# Mutations in a nanobody designed against CheW

The target was CheW from Gammaproteobacteria, an adaptor protein in bacterial chemotaxis signalling. The binding site combined exposed loops with nearby helices.

Target sequence: MDRRTYKGRQKEKKKVLRRSGKAPVLHCMLVPTEPEPLLLPTSVMAEVIDFQPPRPTEDAPPWLLGEVDWENRQVPVFSFGALINGTEVGDIPKRARIMILKSLTDSTRVPYLGLLMSDLPRPVQIEQSDLVETGDDKKSLGVFSHVRFEKENAIIPDMDRLAHLVTHATFGALPITRLDA

Starting nanobody sequence: QVQLQESGGGLVQAGGSLRLSCATSTHVLELYPIAWFRQAPGKEREFVAVLNLGGGNTDYANSVKNRFTISRDNAKNTVYLQMNSLKPEDTAVYYCAAATGPRRGYRSSGYSNWGQGTQVTVSS

The predicted pose of the binder on its target:
């Protein structure tokens, strides 16, 4: 994890800051999910791990697959496509991976989230001026914006909203009745 | 805890309209897709409509498309089924249910936390 074993991450932070000249570039990952890949800054990723079948949570919504063990933690794993489309998660692809994401909100009791991916993520470097918003004004749950760059369509997810949803689904939004039992 | 309660059923003449309500416990609409199913006597539960978590993400059985509309009111924690142009074939007990588990589909086996049901009877 601390060795930066992700593809395309060797010395990228140092090189980009000193060589970008006038316009800085964003170090991001294209994350293969449905319906379109997610565009995430590299800084929110903790690790990419091989798929492990999550342990299901009783009465969980379909988009919350369960928990996996990672670094002595129980990390909840979710499907972005199932969340925003409300569809079933379908069969797990042979090349599926889990991306461990940092939850950056102070209010969450879930410090890490697991994101189901259909394959390995792909690093990209993007100038902000090259991103074009392509979605309508209606915000979908968990989507910050739809964007296009270099003829690729992608979704920038609302990470704070996703962390909130995963936390509430994992802990049942603290309906006190279950905790008191 | 997910709790659902249907209301608004009744007797209506063919061609009429009826609005069903599904009251949900706190946070249910934030976390779960909610669907309406119906069951006529001697038949299996049949999918009617689903309201997915994203705004405007709805789906309908072909038999009710363009006649029924599913919607929600987040402030009231309630899902609605507006049923227009009712036919005798729409006579059934109507249930709302939350989608649960790693697979759900449109079959009733992918839903849990069912409400008690509300009877809709459409006279010819």
């Amino acid at each position: 994890m601390d060795r930066r074993t992700y593809k395309g991450r060797q010395k990228e932070k140092k090189k980009v800051l000193r060589r970008s000249g006038k316009a800085p570039v964003l170090h991001c990952m294209l994350v293969p999910t449905e319906p379109e890949p997610l565009l995430l800054p590299t800084s929110v990723m903790a690790e990419v791990i091989d798929f492990q079948p999550p342990r299901p949570t009783e009465d969980a919504p379909p988009w919350l697959l369960g928990e996996v063990d990672w670094e002595n933690r129980q990390v909840p794993v979710f499907s972005f496509g199932a969340l925003i489309n409300g569809t079933e998660v379908g069969d797990i692809p042979k090349r599926a991976r889990i991306m461990i994401l940092k939850s950056l909100t102070d209010s969450t009791r879930v410090p890490y989230l697991g994101l189901l991916m259909s394959d390995l993520p792909r690093p990209v470097q993007i100038e902000q001026s090259d991103l074009v918003e392509t979605g309508d004004d209606k915000k979908s749950l968990g989507v910050f914006s739809h964007v296009r760059f270099e003829k690729e369509n992608a979704i920038i997810p609302d990470m704070d909203r996703l962390a909130h949803l995963v936390t509430h689904a994992t802990f049942g939004a603290l309906p006190i009745t279950r905790l008191d039992a | 805890q997910v709790q659902l309660q249907e209301s608004g059923g009744g007797l209506v003449q063919a061609g009429g309209s009826l609005r069903l309500s599904c009251a949900t416990s706190t946070h249910v609409l934030e976390l779960y897709p909610i669907a309406w199913f119906r069951q006529a006597p001697g038949k299996e539960r049949e999918f009617v409509a689903v309201l997915n978590l994203g705004g405007g993400n709805t789906d309908y059985a072909n038999s009710v498309k363009n006649r029924f509309t599913i919607s929600r009111d987040n402030a009231k924690n309630t899902v609605y089924l507006q049923m227009n142009s009712l036919k005798p074939e729409d006579t059934a007990v109507y249930y709302c249910a939350a989608a649960t588990g790693p697979r759900r589909g449109y079959r009733s086996s992918g839903y849990s936390n069912w409400g008690q049901g509300t009877q809709v009877t459409v006279s010819s």

Nothing was measured experimentally; all structures and binding effects were computational predictions. Numbering ran sequentially along each chain, without an antibody scheme. Each candidate was made from, and compared with, the baseline, meaning the best design so far. All mutations were in the binder.

## p.Gly105Glu

Gly105, in CDR3, made a backbone hydrogen bond to target Glu88. The p.Gly105Glu candidate's predicted affinity was far below the baseline's. It could not be docked reliably, possibly because the new carboxylate repelled Glu88 or the loop needed glycine's flexibility.

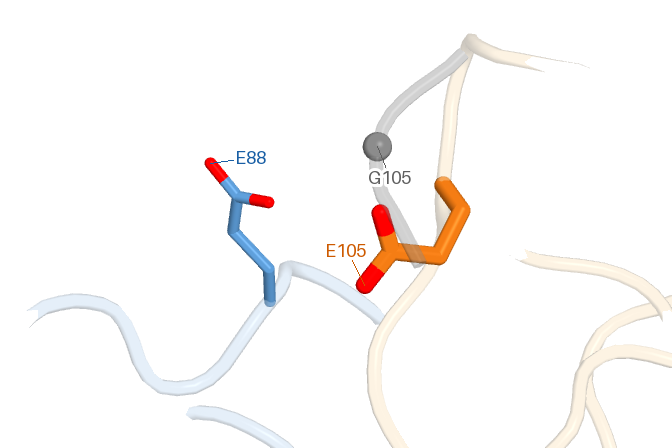
p.Gly105Glu laid onto the baseline pose near Glu88, with the old side chain gray, the new one orange and target residues blue. Throughout, dashed lines are the polar contacts of just the one model drawn; only those that persist from model to model count as bonds in the text.

## p.Pro102Leu and p.Ser112Gln

In CDR3, Pro102 grazed target Pro62 and Val89, and Ser112 grazed target Asp59. Replacing both was expected to weaken the complex greatly. No dependable pose emerged. Losing proline's rigidity may have mattered, although neither mutation was isolated.

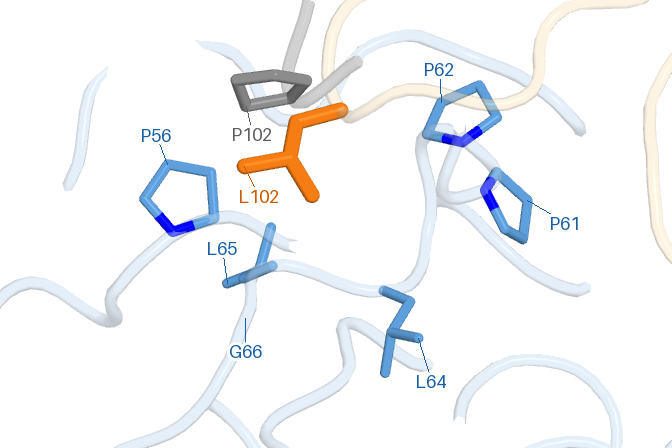
p.Pro102Leu laid onto the baseline pose near target Pro56, Pro62 and Leu65.

## p.Arg103Gly

Arg103, in CDR3, made only marginal contact with target Glu88. Against the baseline, the predicted advantage went to p.Arg103Gly, which became the new baseline. Glycine touched Glu88 just as lightly, so contacts did not explain the gain; greater backbone freedom might have.

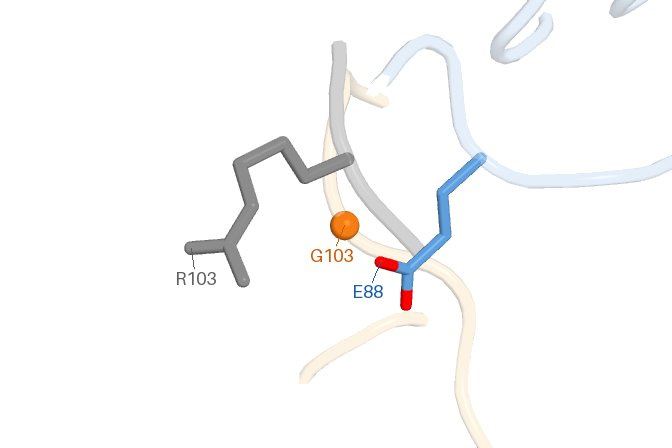
p.Arg103Gly beside target Glu88.

## p.Thr100Lys and p.Tyr106Leu

In CDR3, Thr100 rested against target Asp59, while Tyr106 had no persistent target contact. The two mutations decreased predicted affinity. Lys100 added a salt bridge to Asp59 and Leu106 remained unengaged, but binder Glu30 lost its hydrogen bond to target His164. A favorable charge pair apparently did not guarantee a net gain.

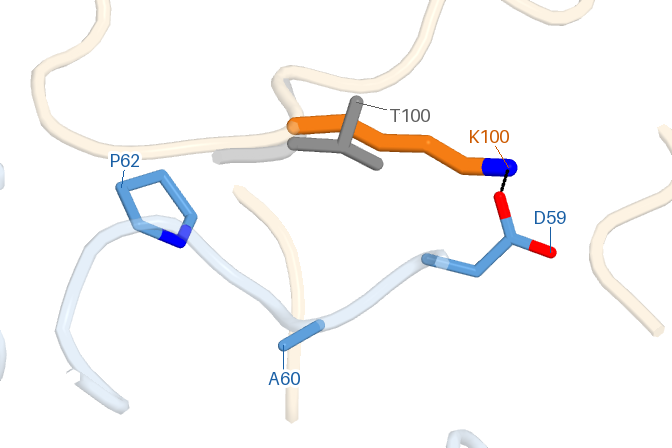
p.Thr100Lys with target Asp59, Ala60 and Pro62.

## p.Tyr32Arg, p.Gly54Trp, p.Asn57Thr and p.Pro102Trp

Tyr32, in CDR1, lay against target Pro61 and hydrogen-bonded to the Asp59 backbone. In CDR2, Gly54 brushed target Ile84 and Leu141, and Asn57 bonded to the Asn85 backbone. Pro102 grazed target Val89. The candidate's computed affinity was much lower than the baseline's. Its placement was uncertain, perhaps reflecting lost hydrogen bonds or crowding by the tryptophans.

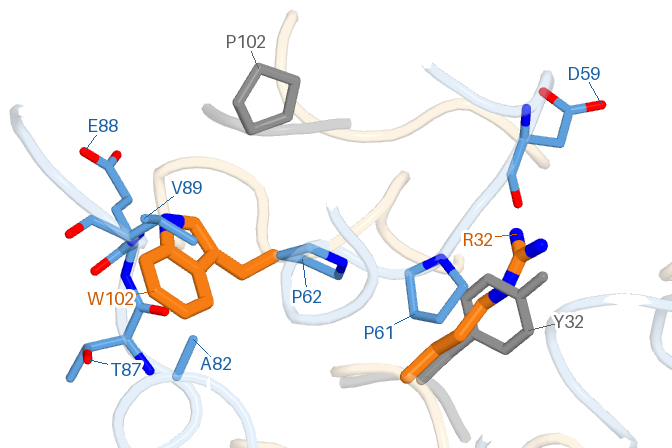
p.Pro102Trp and p.Tyr32Arg laid onto the baseline pose near target Asp59, Pro61, Pro62 and Val89.

## p.Glu30Ser, p.Leu31Ile, p.Tyr32Lys and p.Pro33Glu

In CDR1, Glu30 formed a salt bridge with target Arg161, bonded to His164 and touched Leu165. Leu31 made a backbone hydrogen bond to target Trp63 and packed against Trp63, Leu165, His168 and Ala169. Tyr32 and Pro33 covered target Pro61 and Pro62, respectively. These mutations were expected to destabilize the complex severely. No reliable arrangement was found, plausibly because a salt bridge vanished and charges replaced rings facing nonpolar prolines.

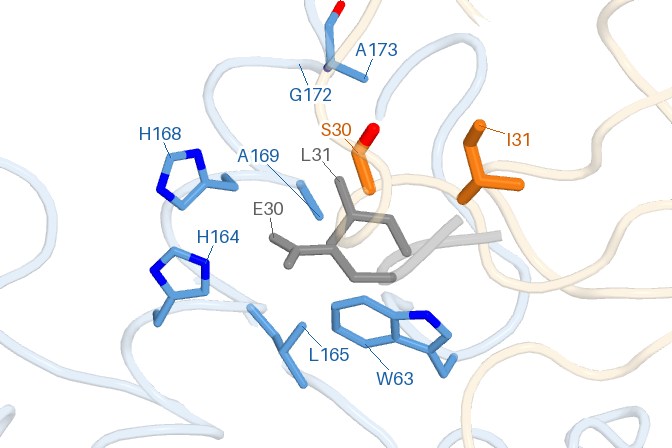
p.Leu31Ile and p.Glu30Ser laid onto the baseline pose near target Trp63, His164, Leu165 and His168.

## p.Tyr32Trp

Tyr32 contacted target Pro61 and the Asp59 backbone. Predicted binding favored the baseline over p.Tyr32Trp by a wide margin. This single mutation left the pose unresolved, suggesting that aromatic character was insufficient and that tyrosine's shape or hydroxyl mattered.

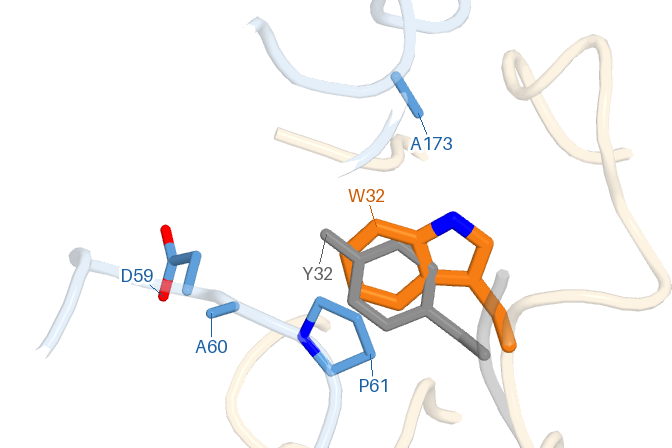
p.Tyr32Trp laid onto the baseline pose near target Asp59, Ala60 and Pro61.

## p.Tyr32Val and p.Gly101Phe

Tyr32 lay on target Pro61, and Gly101, in CDR3, shared a main-chain hydrogen bond with target Ala60. Changing both sharply decreased modelled affinity. No convincing complex formed. Valine lacked tyrosine's reach, and phenylalanine may have crowded the target loop.

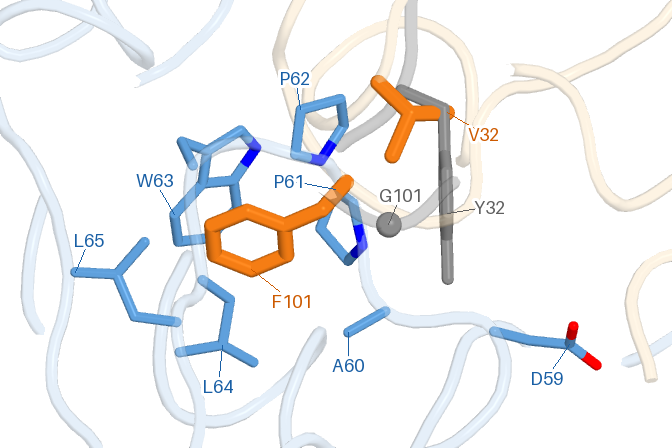
p.Gly101Phe and p.Tyr32Val laid onto the baseline pose near target Asp59, Ala60, Pro61 and Pro62.

## p.Pro102Ile

Pro102 only skimmed target Val89. The p.Pro102Ile candidate's predicted affinity was lower than the baseline's. Isoleucine found no lasting target contact. With so little contact lost, proline's contribution probably lay in shaping CDR3.

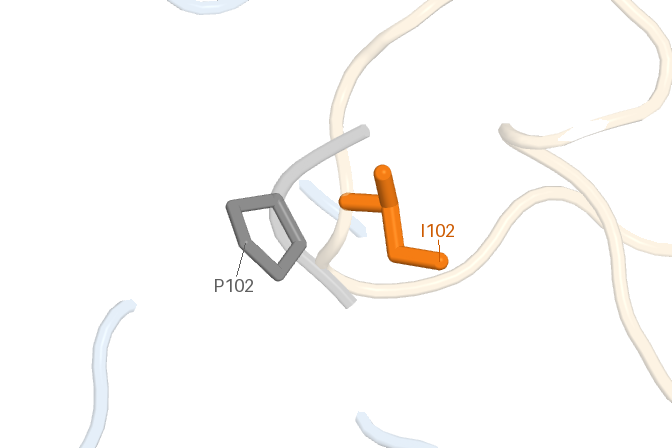
p.Pro102Ile, with no target residue close enough to be drawn.

## p.Thr26Met, p.Pro33Phe, p.Leu53Met and p.Gly101Met

Thr26, in CDR1, had no regular target contact. Pro33 met target Pro62, Leu53 in CDR2 nestled against target Trp63 and Leu141, and Gly101 bonded to target Ala60. The mutations were expected to weaken the complex considerably. Docking was inconclusive; larger side chains at positions 33 and 101 may have obstructed close approach.

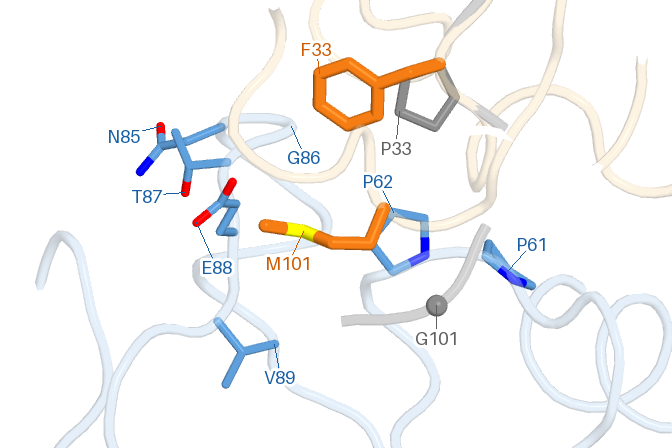
p.Gly101Met and p.Pro33Phe laid onto the baseline pose near target Pro61, Pro62, Gly86 and Glu88.

## p.Gly103Leu and p.Ser112Asp

Gly103 and Ser112 lightly touched target Glu88 and Asp59, respectively. In predicted binding, the baseline held a large advantage over this candidate. No trustworthy pose resulted. Leucine may have restricted the loop, or Asp112 may have repelled Asp59.

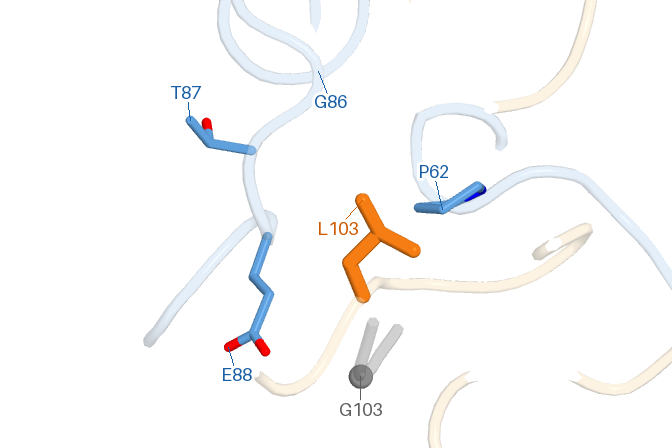
p.Gly103Leu laid onto the baseline pose near target Pro62, Gly86 and Glu88.

## p.Leu31Ile, p.Asn52Val, p.Leu53Arg and p.Arg104Tyr

Leu31 and Leu53 both packed against target Trp63, and Asn52, in CDR2, against target Gly86. Arg104, in CDR3, touched target Pro62 and bonded to the Gly86 backbone. Together, the mutations greatly decreased predicted affinity. The binder's position was poorly defined. Arginine on the hydrophobic Trp63 and Leu141 patch was one possible cause.

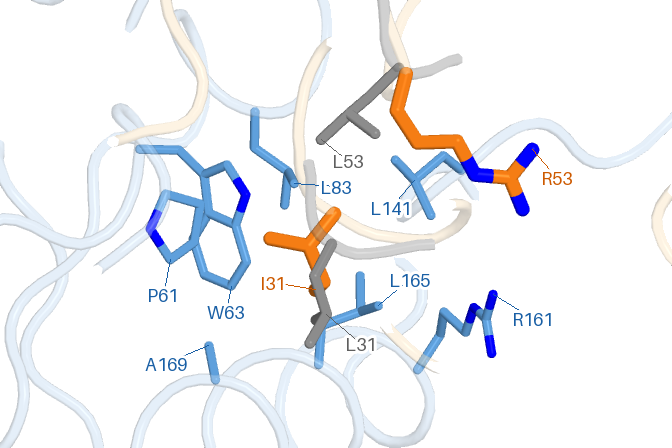
p.Leu31Ile and p.Leu53Arg laid onto the baseline pose near target Trp63, Leu141 and Leu165.

## p.Ile34Met, p.Ala99Ile, p.Thr100Lys and p.Tyr106Leu

Ile34 in CDR1 and Tyr106 lacked stable target contacts, while Ala99 in CDR3 met target Pro62 and Thr100 met target Asp59. The candidate's predicted affinity was higher than the baseline's, and all four mutations were carried forward.

Lys100 again formed a salt bridge with Asp59, Ile99 grazed Pro61 and Pro62, and Met34 and Leu106 stayed unengaged. Binder Leu31 lost its packing against target Trp63. Because p.Thr100Lys with p.Tyr106Leu had lost to the same baseline, the difference lay with Met34, Ile99 or both, perhaps through better support of the loops.

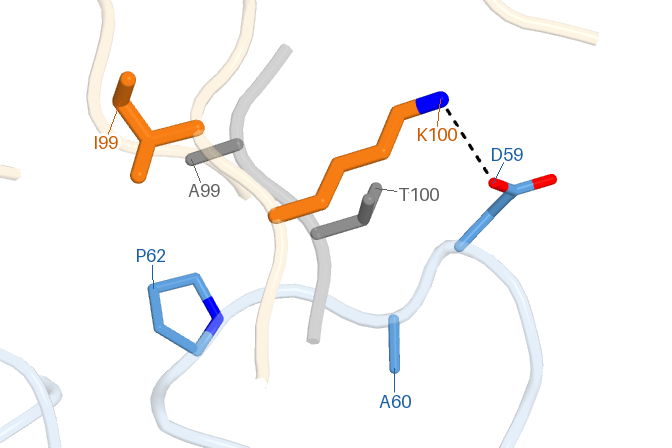
p.Thr100Lys and p.Ala99Ile with target Asp59, Ala60 and Pro62.

## p.Leu31Val and p.Gly101Leu

Leu31 packed against target Leu165, His168 and Ala169, and the backbones of Leu31 and Gly101 bonded to target Trp63 and Ala60, respectively. The pair of mutations was expected to weaken the complex substantially. Both hydrogen bonds survived, and Leu101 gained contact with target Pro62. Val31, however, touched Trp63 and Ala169 without reaching Leu165 or His168, so poorer coverage of that helix may have contributed.

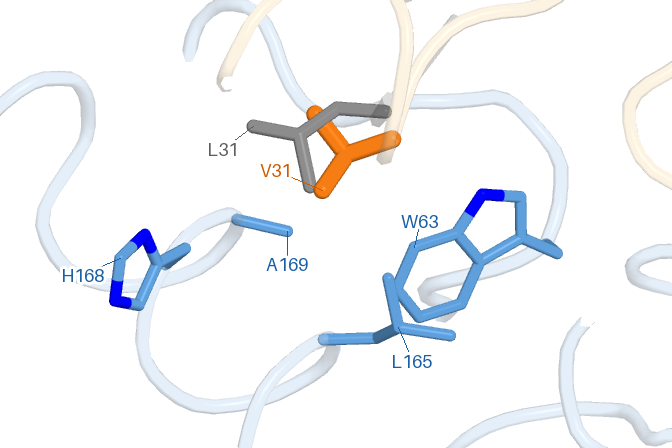
p.Leu31Val with target Trp63, Leu165, His168 and Ala169.

## p.Leu31Tyr and p.Tyr111Ser

Leu31 linked target Trp63 with the helix bearing Leu165, His168 and Ala169, whereas Tyr111, in CDR3, made no sustained target contact. Predicted binding favored the candidate, which became the baseline.

Tyr31 kept the Trp63 backbone bond and packed against His168 and Ala169, but not Leu165; Ser111 remained unengaged. The pose shifted. Binder Asn52 exchanged its contacts with target Asn85 and Gly86 for a hydrogen bond to the Leu83 backbone. Binder Asn57 bonded to the target Ile84 backbone, and Pro102 reached target Leu65. This reseating may have produced the gain, which could not be assigned to either mutation alone.

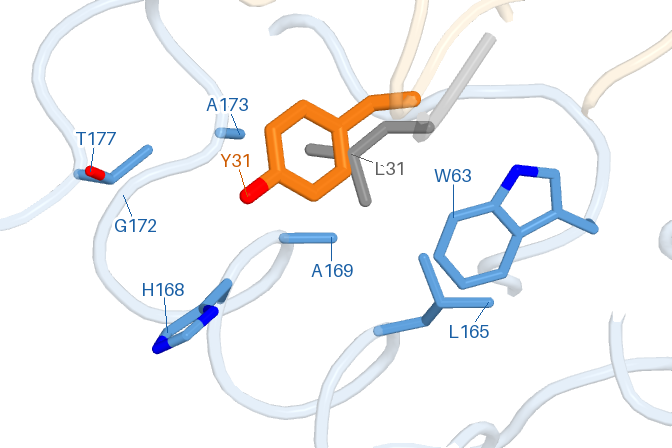
p.Leu31Tyr with target Trp63, Leu165, His168 and Ala169.

## p.Tyr31Gln and p.Gly103Thr

Tyr31 rested against target His168 and Ala169, and Gly103 now made main-chain hydrogen bonds with target Pro62 and Val89. Mutating both decreased computed affinity steeply. No well-defined pose remained. Glutamine offered less nonpolar surface, and the branched threonine may have disturbed the backbone pairing.

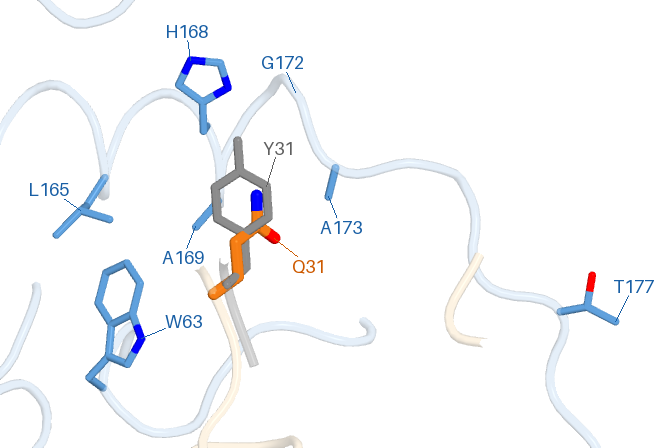
p.Tyr31Gln laid out with target Trp63, His168 and Ala169.

## p.Tyr31Asn and p.Gly54Arg

Tyr31 contacted target Trp63, His168 and Ala169, while Gly54 brushed target Leu141. The candidate's predicted affinity was far lower than the baseline's. It could not be placed with confidence. Asparagine may have been too small and polar for the helix, or arginine unsuited to the surface around Leu141.

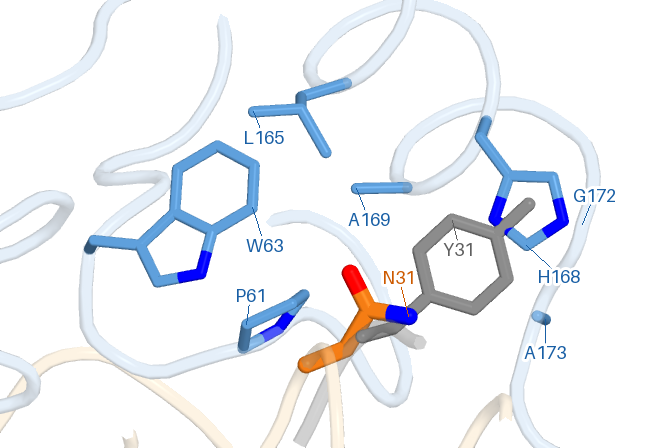
p.Tyr31Asn with target Trp63, His168 and Ala169.

## Final design and target preferences

The best design carried p.Leu31Tyr, p.Ile34Met, p.Ala99Ile, p.Thr100Lys, p.Arg103Gly, p.Tyr106Leu and p.Tyr111Ser. It was predicted to bind far better than the starting nanobody, with a confidently modelled interface.

Final sequence: QVQLQESGGGLVQAGGSLRLSCATSTHVLEYYPMAWFRQAPGKEREFVAVLNLGGGNTDYANSVKNRFTISRDNAKNTVYLQMNSLKPEDTAVYYCAAIKGPGRGLRSSGSSNWGQGTQVTVSS

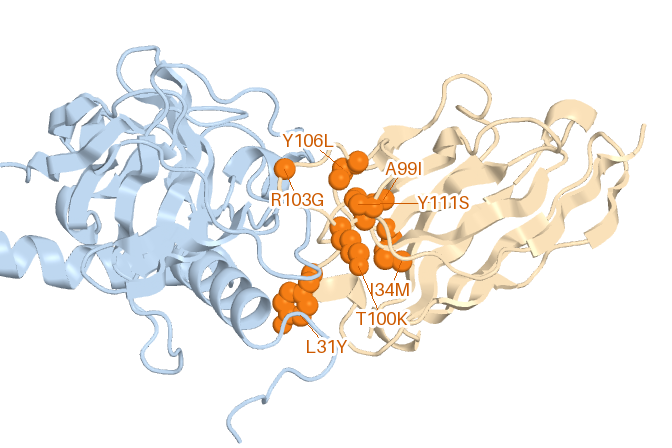
The final complex, with the target pale blue, the binder pale orange and side chains differing from the start as orange spheres.

The predictions favored a close fit around the target loop from Asp59 to Trp63. Binder Tyr32, Pro33 and Ile99 covered its prolines, Lys100 complemented Asp59, and Gly101 and Gly103 paired backbone to backbone with the target. Pro102 appeared to shape CDR3 while reaching target Pro56 and Leu65.

On the flanks, the models favored a sizeable leucine or tyrosine at binder position 31 against target His168 and Ala169, and hydrophobic Leu53 against target Trp63 and Leu141. Binder Asn52 and Asn57 supplied hydrogen bonds along target Leu83 to Asn85.

The clearest changes to avoid, each tested alone, were tryptophan at binder position 32, isoleucine at 102 and glutamate at 105. Small or polar residues at 31 and replacements for the glycines at 54, 101 and 103 were also disfavored, although only in combinations that left their individual effects uncertain.